The starting design is a 69-residue minibinder modelled against a ferritin-like domain-containing protein from Bacillales.

Target sequence: MALVGELTAIRFYRRLMDMAPNAEHREQIEHAYKDEHKHYRMFAHLYFRLTGRRPDVQPMTVTFATYEEGLKKAFYDEVEAAELYRDTQLLTRSQTIRDIFYEAMTDEMEHAARFSFIYHQL

Starting design: DDDDDDDDGGVSNDALAFILLLIVDEVLSSDDSDDEKKRKLKKVRKLLDKLEVNNEYVAEARKLIEEYL

This is the structural model for those sequences.
Amino acid sequence: MALVGELTAIRFYRRLMDMAPNAEHREQIEHAYKDEHKHYRMFAHLYFRLTGRRPDVQPMTVTFATYEEGLKKAFYDEVEAAELYRDTQLLTRSQTIRDIFYEAMTDEMEHAARFSFIYHQL
Amino acid sequence: DDDDDDDDGGVSNDALAFILLLIVDEVLSSDDSDDEKKRKLKKVRKLLDKLEVNNEYVAEARKLIEEYL
């Protein structure tokens, strides 16, 4: 399920990049797109370490009508993800879990900043 | 009906649910005070609610939390 969320974000950002109005917007979204692949690998690796299994997940379809709507949703989703990862890491003493969630949290905050910056250009 | 379809959280479900279950086990077995355990478990319950998914990890975590609270 965490991996479903990351795969869903990957598909979402692919569509958003396709709708981007210029190269600058596409490049900023591409940075987040690449980080979502990294997050997928981090969570899949953690899941394998803890269960001995590889995840078997399919992403959900996410739709939006316009580029502006999609970018705004991306911003809010990144902010909410950052808060969730922060709150999760604060509840455990496991350094392995804390390190993974800290990296994911700070990446989501960075993505939100990128999306806010290019959203302001619209 | 919107809460079922609310996707403003943008959350990973299966691995995160599993991690939250591990955290519940950690809290219950810790040397934290009863009040601190309840505080942490209430926070985990809130995080589980944000996932909006019902898998085996969520179900077990909720069960353990409710038994303690």

The binder opens with an aspartate-rich loop, followed by three helices. Helix 1 lays L16, F18, I19 and I23 across a hydrophobic surface formed by target L46, L50, T51, L91, T92, I97 and F101. Binder E26 hydrogen-bonds to target T92 and the backbone of R93, whose side chain forms salt bridges with binder D31 and D32. Helix 2 rests K40, K43 and L47 against target L84, D87 and L91, and Y57 of helix 3 hydrogen-bonds to target Y47.

All structures and binding outcomes here are computed predictions, not measurements. Each mutant is built on the running best and compared with it, and all edits refer to binder positions.

## Mutant 1

E26Q/Y57M is a large predicted loss for binding. The model cannot place this mutant reliably. Glutamine removes the charge from a group that hydrogen-bonds to target T92 and the R93 backbone, while methionine lacks the hydroxyl that bonds to target Y47. Either change could be responsible.

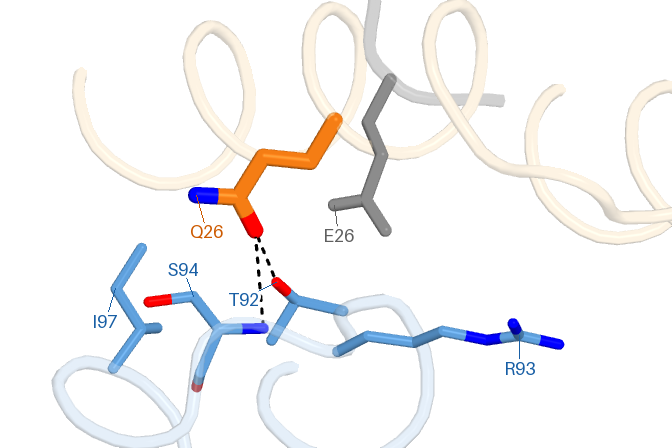
E26Q beside target T92, R93, S94 and I97, with the old side chain gray, the new one orange and target residues blue. Dashes in these pictures mark polar contacts in a single prediction; the text goes by what most predictions agree on, which may be fewer bonds.

## Mutant 2

G10I/V11S is predicted to preserve affinity. In a shifted pose, binder I10 gains contact with target Y47 and P55, while position 11 gives up a marginal touch on target G5. The added hydrophobic contact brings no net benefit, and the starting design remains the running best.

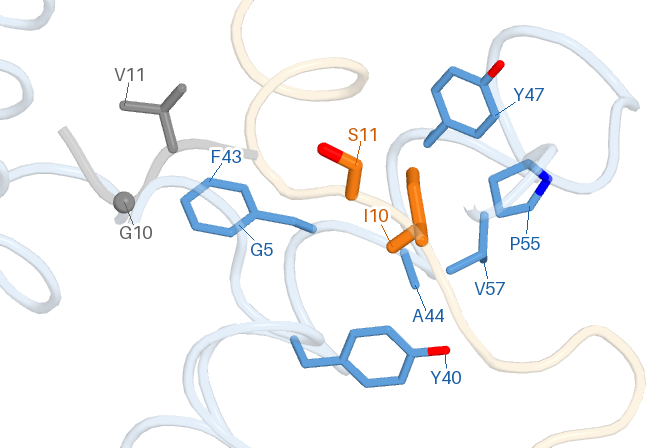
G10I/V11S near target G5, Y47 and P55, with the old binder laid onto the new pose.

## Mutant 3

A15Y/E26Y/D32W gives a large drop in predicted affinity. No dependable pose emerges. Binder A15, which only grazes target Y47, becomes much bulkier, and aromatic rings replace the carboxylates that engage target T92 and R93. Crowding and lost polar bonds are both plausible causes.

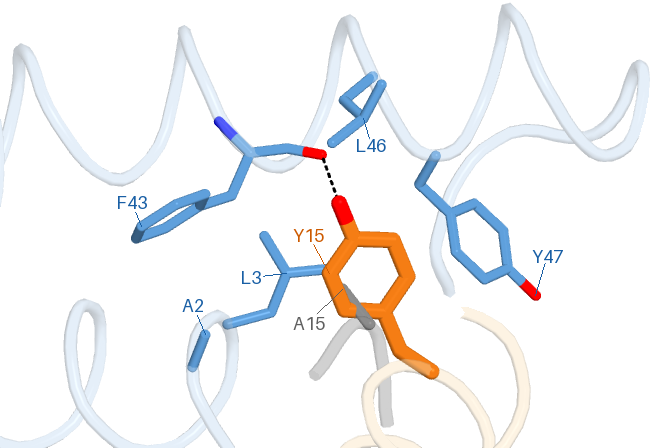
A15Y near target F43, L46 and Y47.

## Mutant 4

With S12I/I19E/K43R, modelled binding suffers heavily. The binder's placement becomes uncertain. Loop residue S12 has only glancing contacts to lose, and arginine keeps the charge of helix 2 residue K43, which lies against target L91. I19E is the likeliest cause, though it is not isolated, because it puts a carboxylate among hydrophobic target L46, I97 and F101.

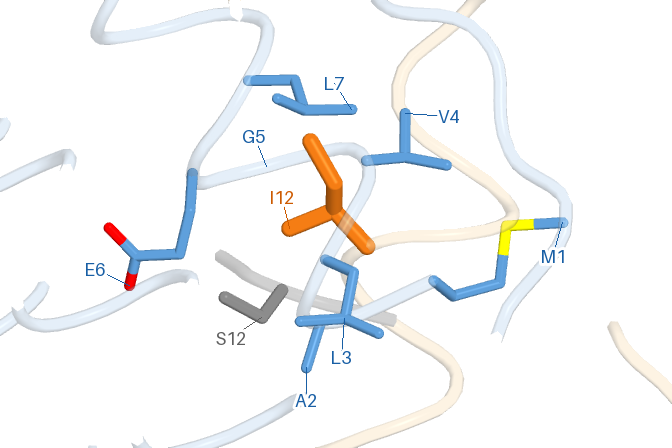
S12I near target G5 and E6, with the mutant laid onto the earlier pose.

## Mutant 5

N13P/D14G is classed as affinity-preserving in the prediction. At the start of binder helix 1, N13 has no stable partner and D14 just brushes target Y47, and neither replacement engages the target. Proline and glycine often disrupt helices but are more easily accommodated at their ends. The edits are not kept.

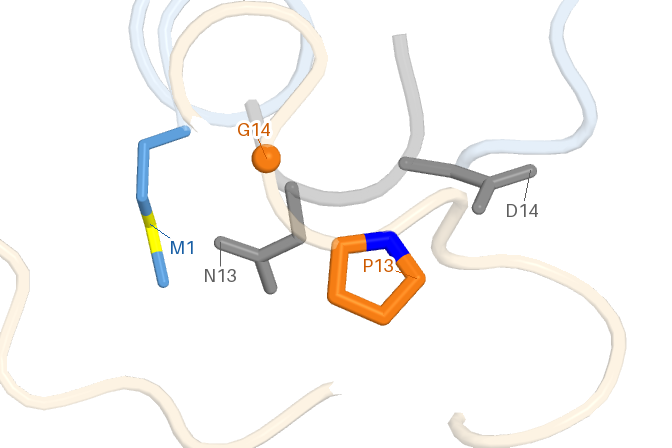
N13P/D14G with target M1, with the old binder laid onto the new pose.

## Mutant 6

I23R alone causes a large loss of predicted affinity. The complex no longer takes a well-defined arrangement. Binder I23 sits in helix 1 against target L91 and T92. A long, charged arginine probably fits this snug site poorly, and it may also be repelled by nearby target R93.

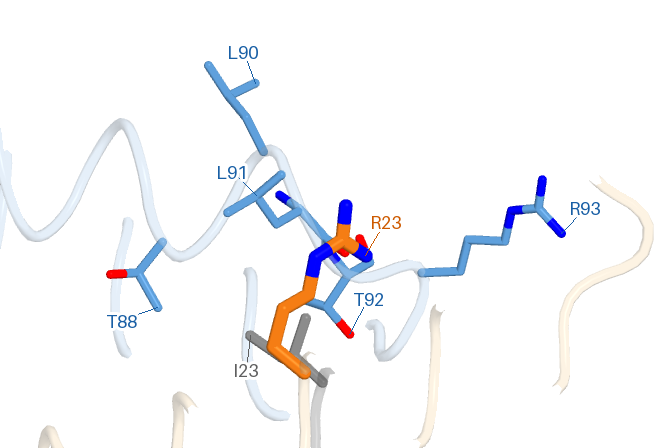
I23R near target L91, T92 and R93, with the mutant laid onto the earlier pose.

## Mutant 7

D32E makes little difference to modelled binding. The longer loop side chain keeps the salt bridge to target R93 and also lies against that residue as the pose shifts. Either acid seems to serve here, and D32 stays.

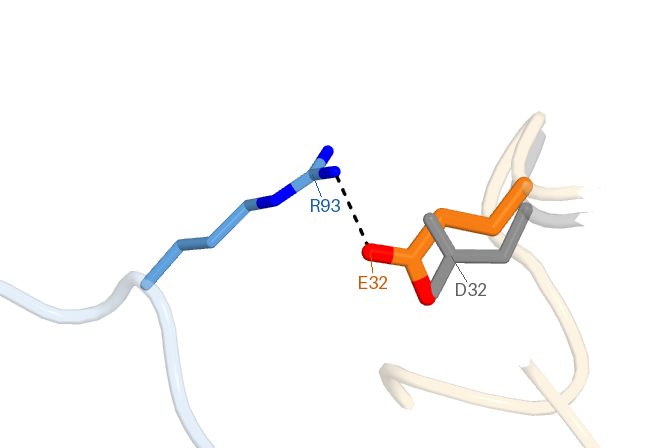
D32E beside target R93.

## Mutant 8

D6G/S12N is predicted to enhance affinity. Binder position 6 has no stable contact before or after. S12 only skims target G5, E6 and Y85, whereas N12 settles against target L3 and E6, and the shifted pose brings binder V11 onto target A81. Better seating of the loop may explain the gain, although removing a charge and freeing the backbone at position 6 could contribute. Both edits enter the running best.

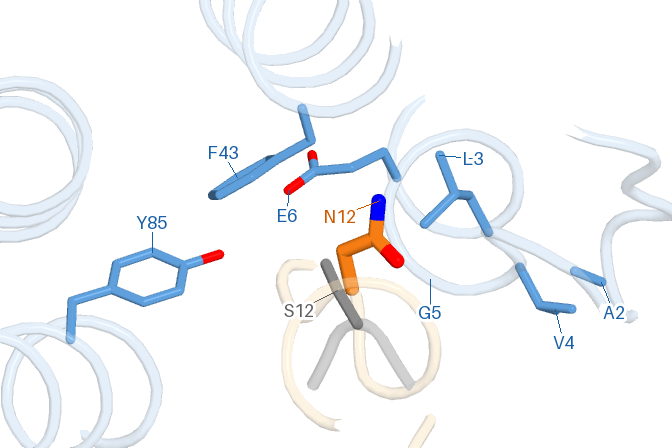
S12N near target L3, G5, E6 and Y85.

## Mutant 9

A15I yields a gain in predicted affinity. Binder A15, early in helix 1, reaches only target F43, while isoleucine also reaches Y47 and P55. The pose shifts, separating binder V11 from target A81 and binder N12 from target L3, but filling this hydrophobic recess appears to outweigh those losses. The tyrosine of mutant 3 may have been too large, though its companion edits prevent a firm comparison. A15I is carried forward.

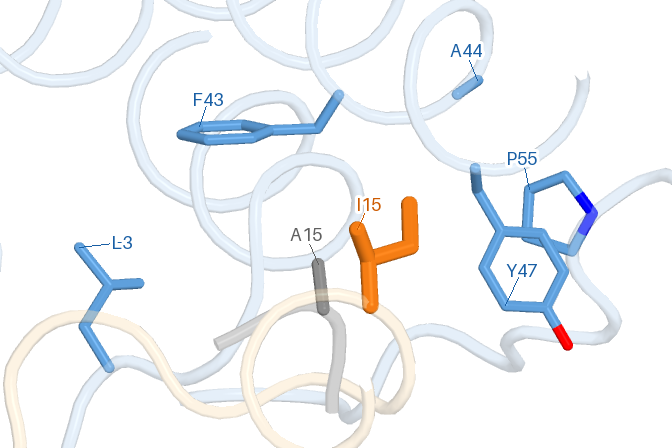
A15I against target F43, Y47 and P55.

## Mutant 10

D5G/D14V is a setback for predicted binding. Binder position 5 stays clear of the target, and V14 adds contact with target Y47, so the contacts do not explain the decline. Valine may suit the start of helix 1 less well than aspartate or the glycine tolerated in mutant 5, but D5G cannot be excluded as the cause.

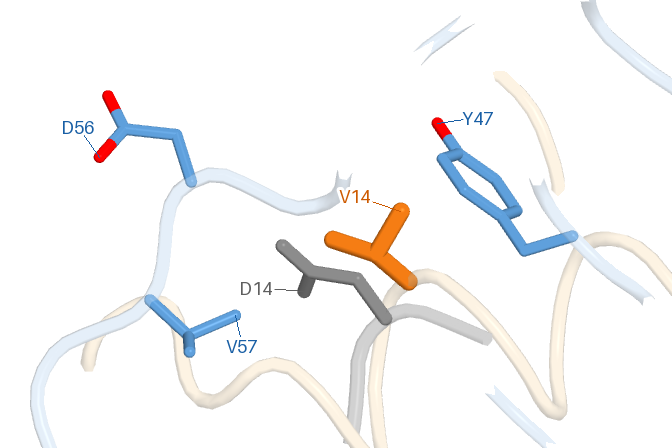
D14V near target Y47, D56 and V57.

## Mutant 11

D1N/D2N/G9I is modelled as affinity-preserving. The binder's first two residues remain unengaged. G9 merely grazes target D77, whereas I9 nestles among target A9, F12, Y13, K73 and D77. This partly aromatic patch accepts isoleucine, but the cost of ordering a flexible loop may offset the contact. The edits are not kept.

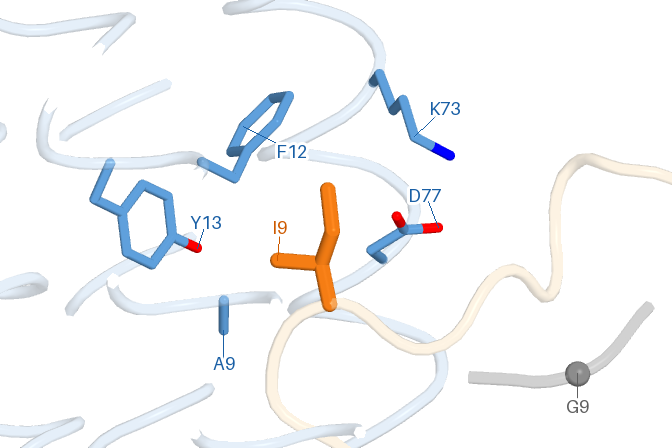
G9I among target A9, F12, Y13, K73 and D77, with the old binder laid onto the new pose.

## Mutant 12

V11L/V44Y leads to a steep fall in predicted affinity. The model finds no convincing way to dock it. Binder V11 rests on target Y85, and V44 in helix 2 makes only slight contact with target L91. Both side chains grow, so either may crowd the interface, and tyrosine could also disturb the binder's own helix packing.

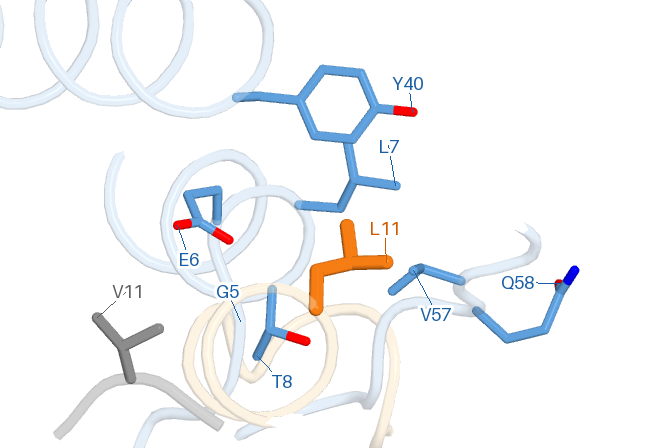
V11L near target G5, E6 and Y40, with the mutant laid onto the earlier pose.

## Mutant 13

D7I/D8I/Y57F is a loss for modelled binding. In place of unengaged loop aspartates, binder I7 meets target V62, and I8 meets target V62, K73 and D77. F57, however, loses the hydrogen bond to target Y47 and makes no stable contact instead. The missing hydroxyl may outweigh the new packing, which would also fit mutant 1, but neither mutant isolates it.

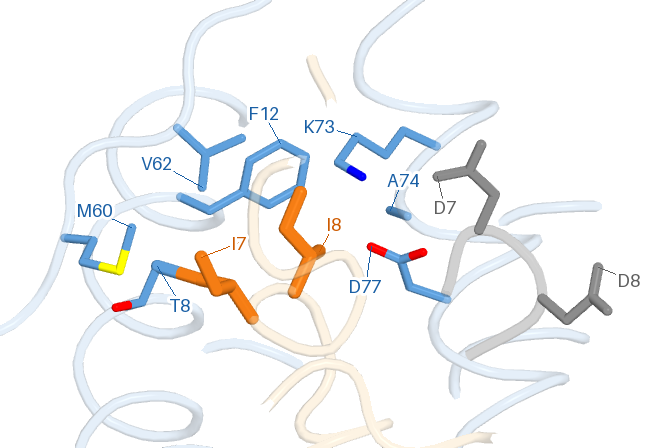
D7I/D8I near target V62, K73 and D77, with the old binder laid onto the new pose.

## Mutant 14

D1N/D8I is predicted to leave affinity about unchanged. Binder position 1 still has no partner, while I8 occupies the patch of target A9, F12, Y13, K73 and D77. Binder E56 also gains a salt bridge to target R53, and binder Y57 leans on target Y47. Why these additions bring no gain is not evident from the contacts, and the running best stands.

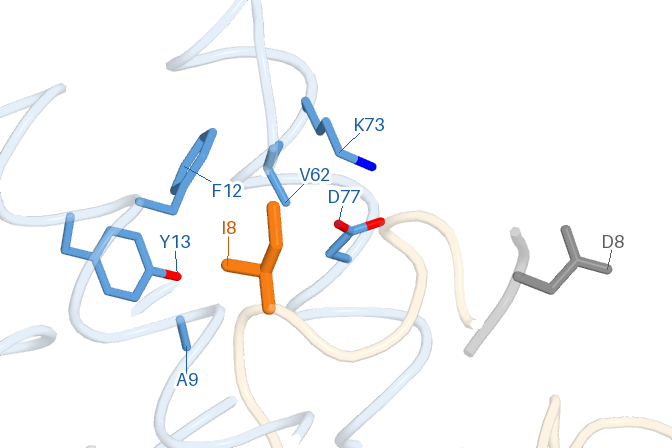
D8I among target A9, F12, Y13, K73 and D77, with the old binder laid onto the new pose.

## Mutant 15

L20E/E26Y produces a large predicted affinity loss. No reliable complex is obtained. Binder L20 has only a light touch on target T88, but glutamate puts a charge beside the hydrophobic face of helix 1. Tyrosine again removes the E26 carboxylate that bonds to target T92 and the R93 backbone. Both edits could do harm.

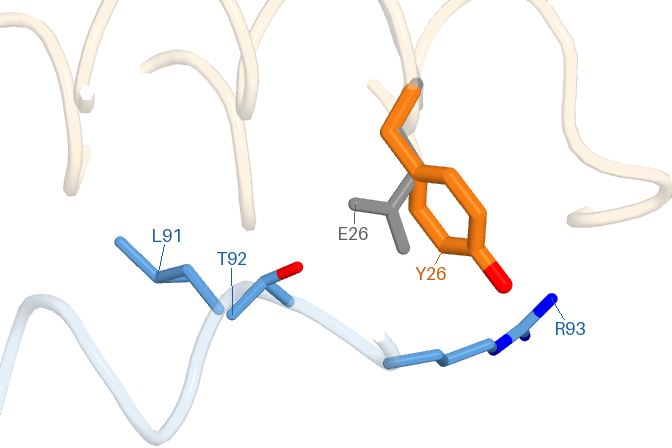
E26Y near target L91, T92 and R93, with the mutant laid onto the earlier pose.

## Mutant 16

D8I/N13P/L16M is a large gain for predicted binding. Binder I8 fills the patch of target A9, F12, Y13 and V62, lies against target D77 and forms a backbone hydrogen bond to it. Previously unengaged position 13 now sets its proline against target L3. Binder M16 retains leucine's contacts with target L84, T88 and F101 and also reaches L3.

As the pose shifts, the binder G6 backbone bonds to target K73, and binder D7 contacts target D77 and pairs backbone to backbone with target A2. Binder I19 loses target L46. Neither D8I nor N13P helped in earlier combinations, so the gain may come from L16M or from the edits jointly securing the loop and the target's N-terminus. All three are carried forward.

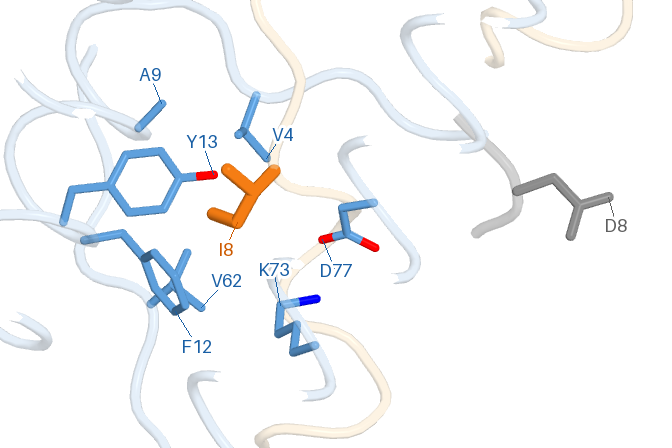
D8I among target A9, F12, Y13, V62 and D77, with the old binder laid onto the new pose.

## Mutant 17

L22M/E26I/E52K is predicted to be strongly affinity-lowering. The binding mode becomes indeterminate. Binder L22 is only loosely in touch with target L50 and I97, so methionine seems the mildest change. Isoleucine cannot make the E26 hydrogen bonds to target T92 and R93, and lysine reverses the charge of loop residue E52, which bonds to the target M1 backbone. Either polar loss could matter.

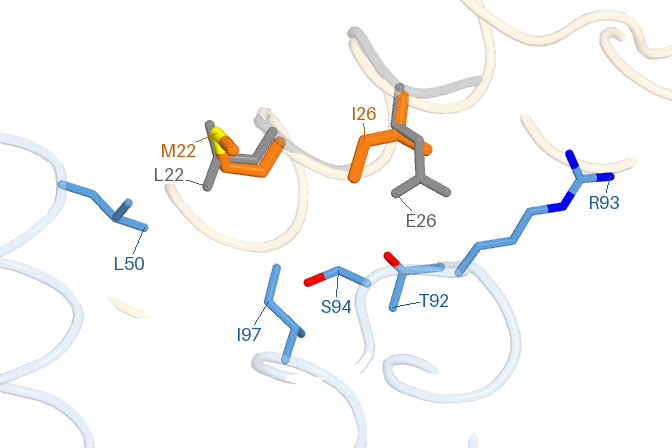
E26I/L22M near target L50, T92, R93 and I97, with the mutant laid onto the earlier pose.

## Mutant 18

D7G/G9I/E56P comes out at parity in predicted affinity. Binder G7 gives up contacts with target M1 and A2 but removes a negative charge near target D77 and E80. In a shifted pose, binder I9 takes over target A9 and F12 from I8 and forms a backbone bond to target D77. Binder I8 moves to target E80 and A81, and binder V11 also meets A81. The binder loses both the G6 bond to target K73 and the E56 salt bridge to target R53. The isoleucines appear to compete for one patch, with gains and losses cancelling, and the edits are not kept.

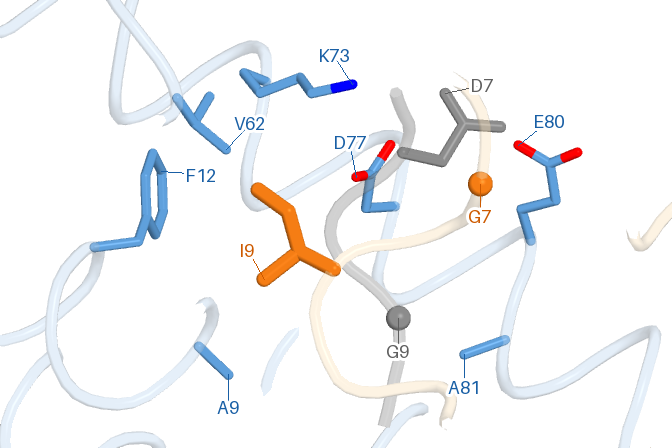
G9I/D7G near target A9, F12, V62, K73, D77 and E80.

## Final design and target preferences

The best design overall is mutant 16, which carries D6G/D8I/S12N/N13P/A15I/L16M. It has a confidently modelled interface and is predicted to bind far better than the start.

Final design: DDDDDGDIGGVNPDIMAFILLLIVDEVLSSDDSDDEKKRKLKKVRKLLDKLEVNNEYVAEARKLIEEYL

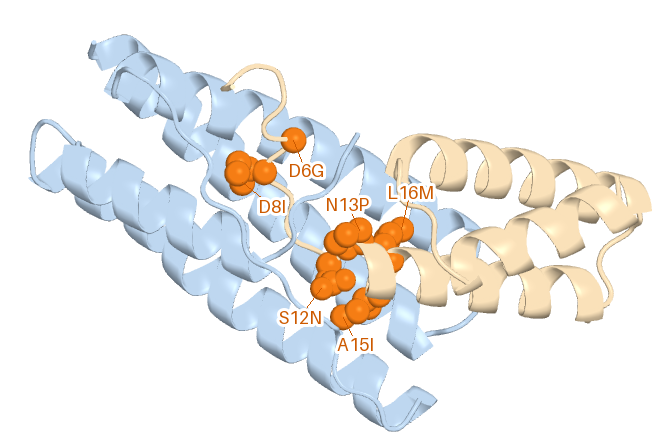
The final complex, with the target pale blue, the binder pale orange and side chains that differ from the start as orange spheres.

The predictions favor a continuous hydrophobic face on binder helix 1. I15 fills the recess at target F43, Y47 and P55, and M16 spans target L3, L84, T88 and F101. F18 covers target Y47, L50 and T51, I19 meets target F43, I97 and F101, and I23 rests on target L91 and T92. The clearest single-edit evidence supports isoleucine over alanine at binder position 15 and over arginine at 23.

Around this face, the predictions favor keeping specific polar partners: binder E26 for target T92 and the R93 backbone, acids at 31 and 32 for the R93 side chain, and Y57 for target Y47. Every mutant that replaces E26 or Y57 is predicted to bind worse, although each carries other edits.

In the leading loop, the favored arrangement has G6 and N12 making backbone bonds, one isoleucine in the patch at target A9, F12 and Y13, and P13 joining M16 against target L3. The predictions argue against charges on the hydrophobic face, loss of the polar anchors and, more tentatively, larger side chains at binder positions 11 and 44. Extra hydrophobic contact in the loop is not by itself enough to improve modelled binding.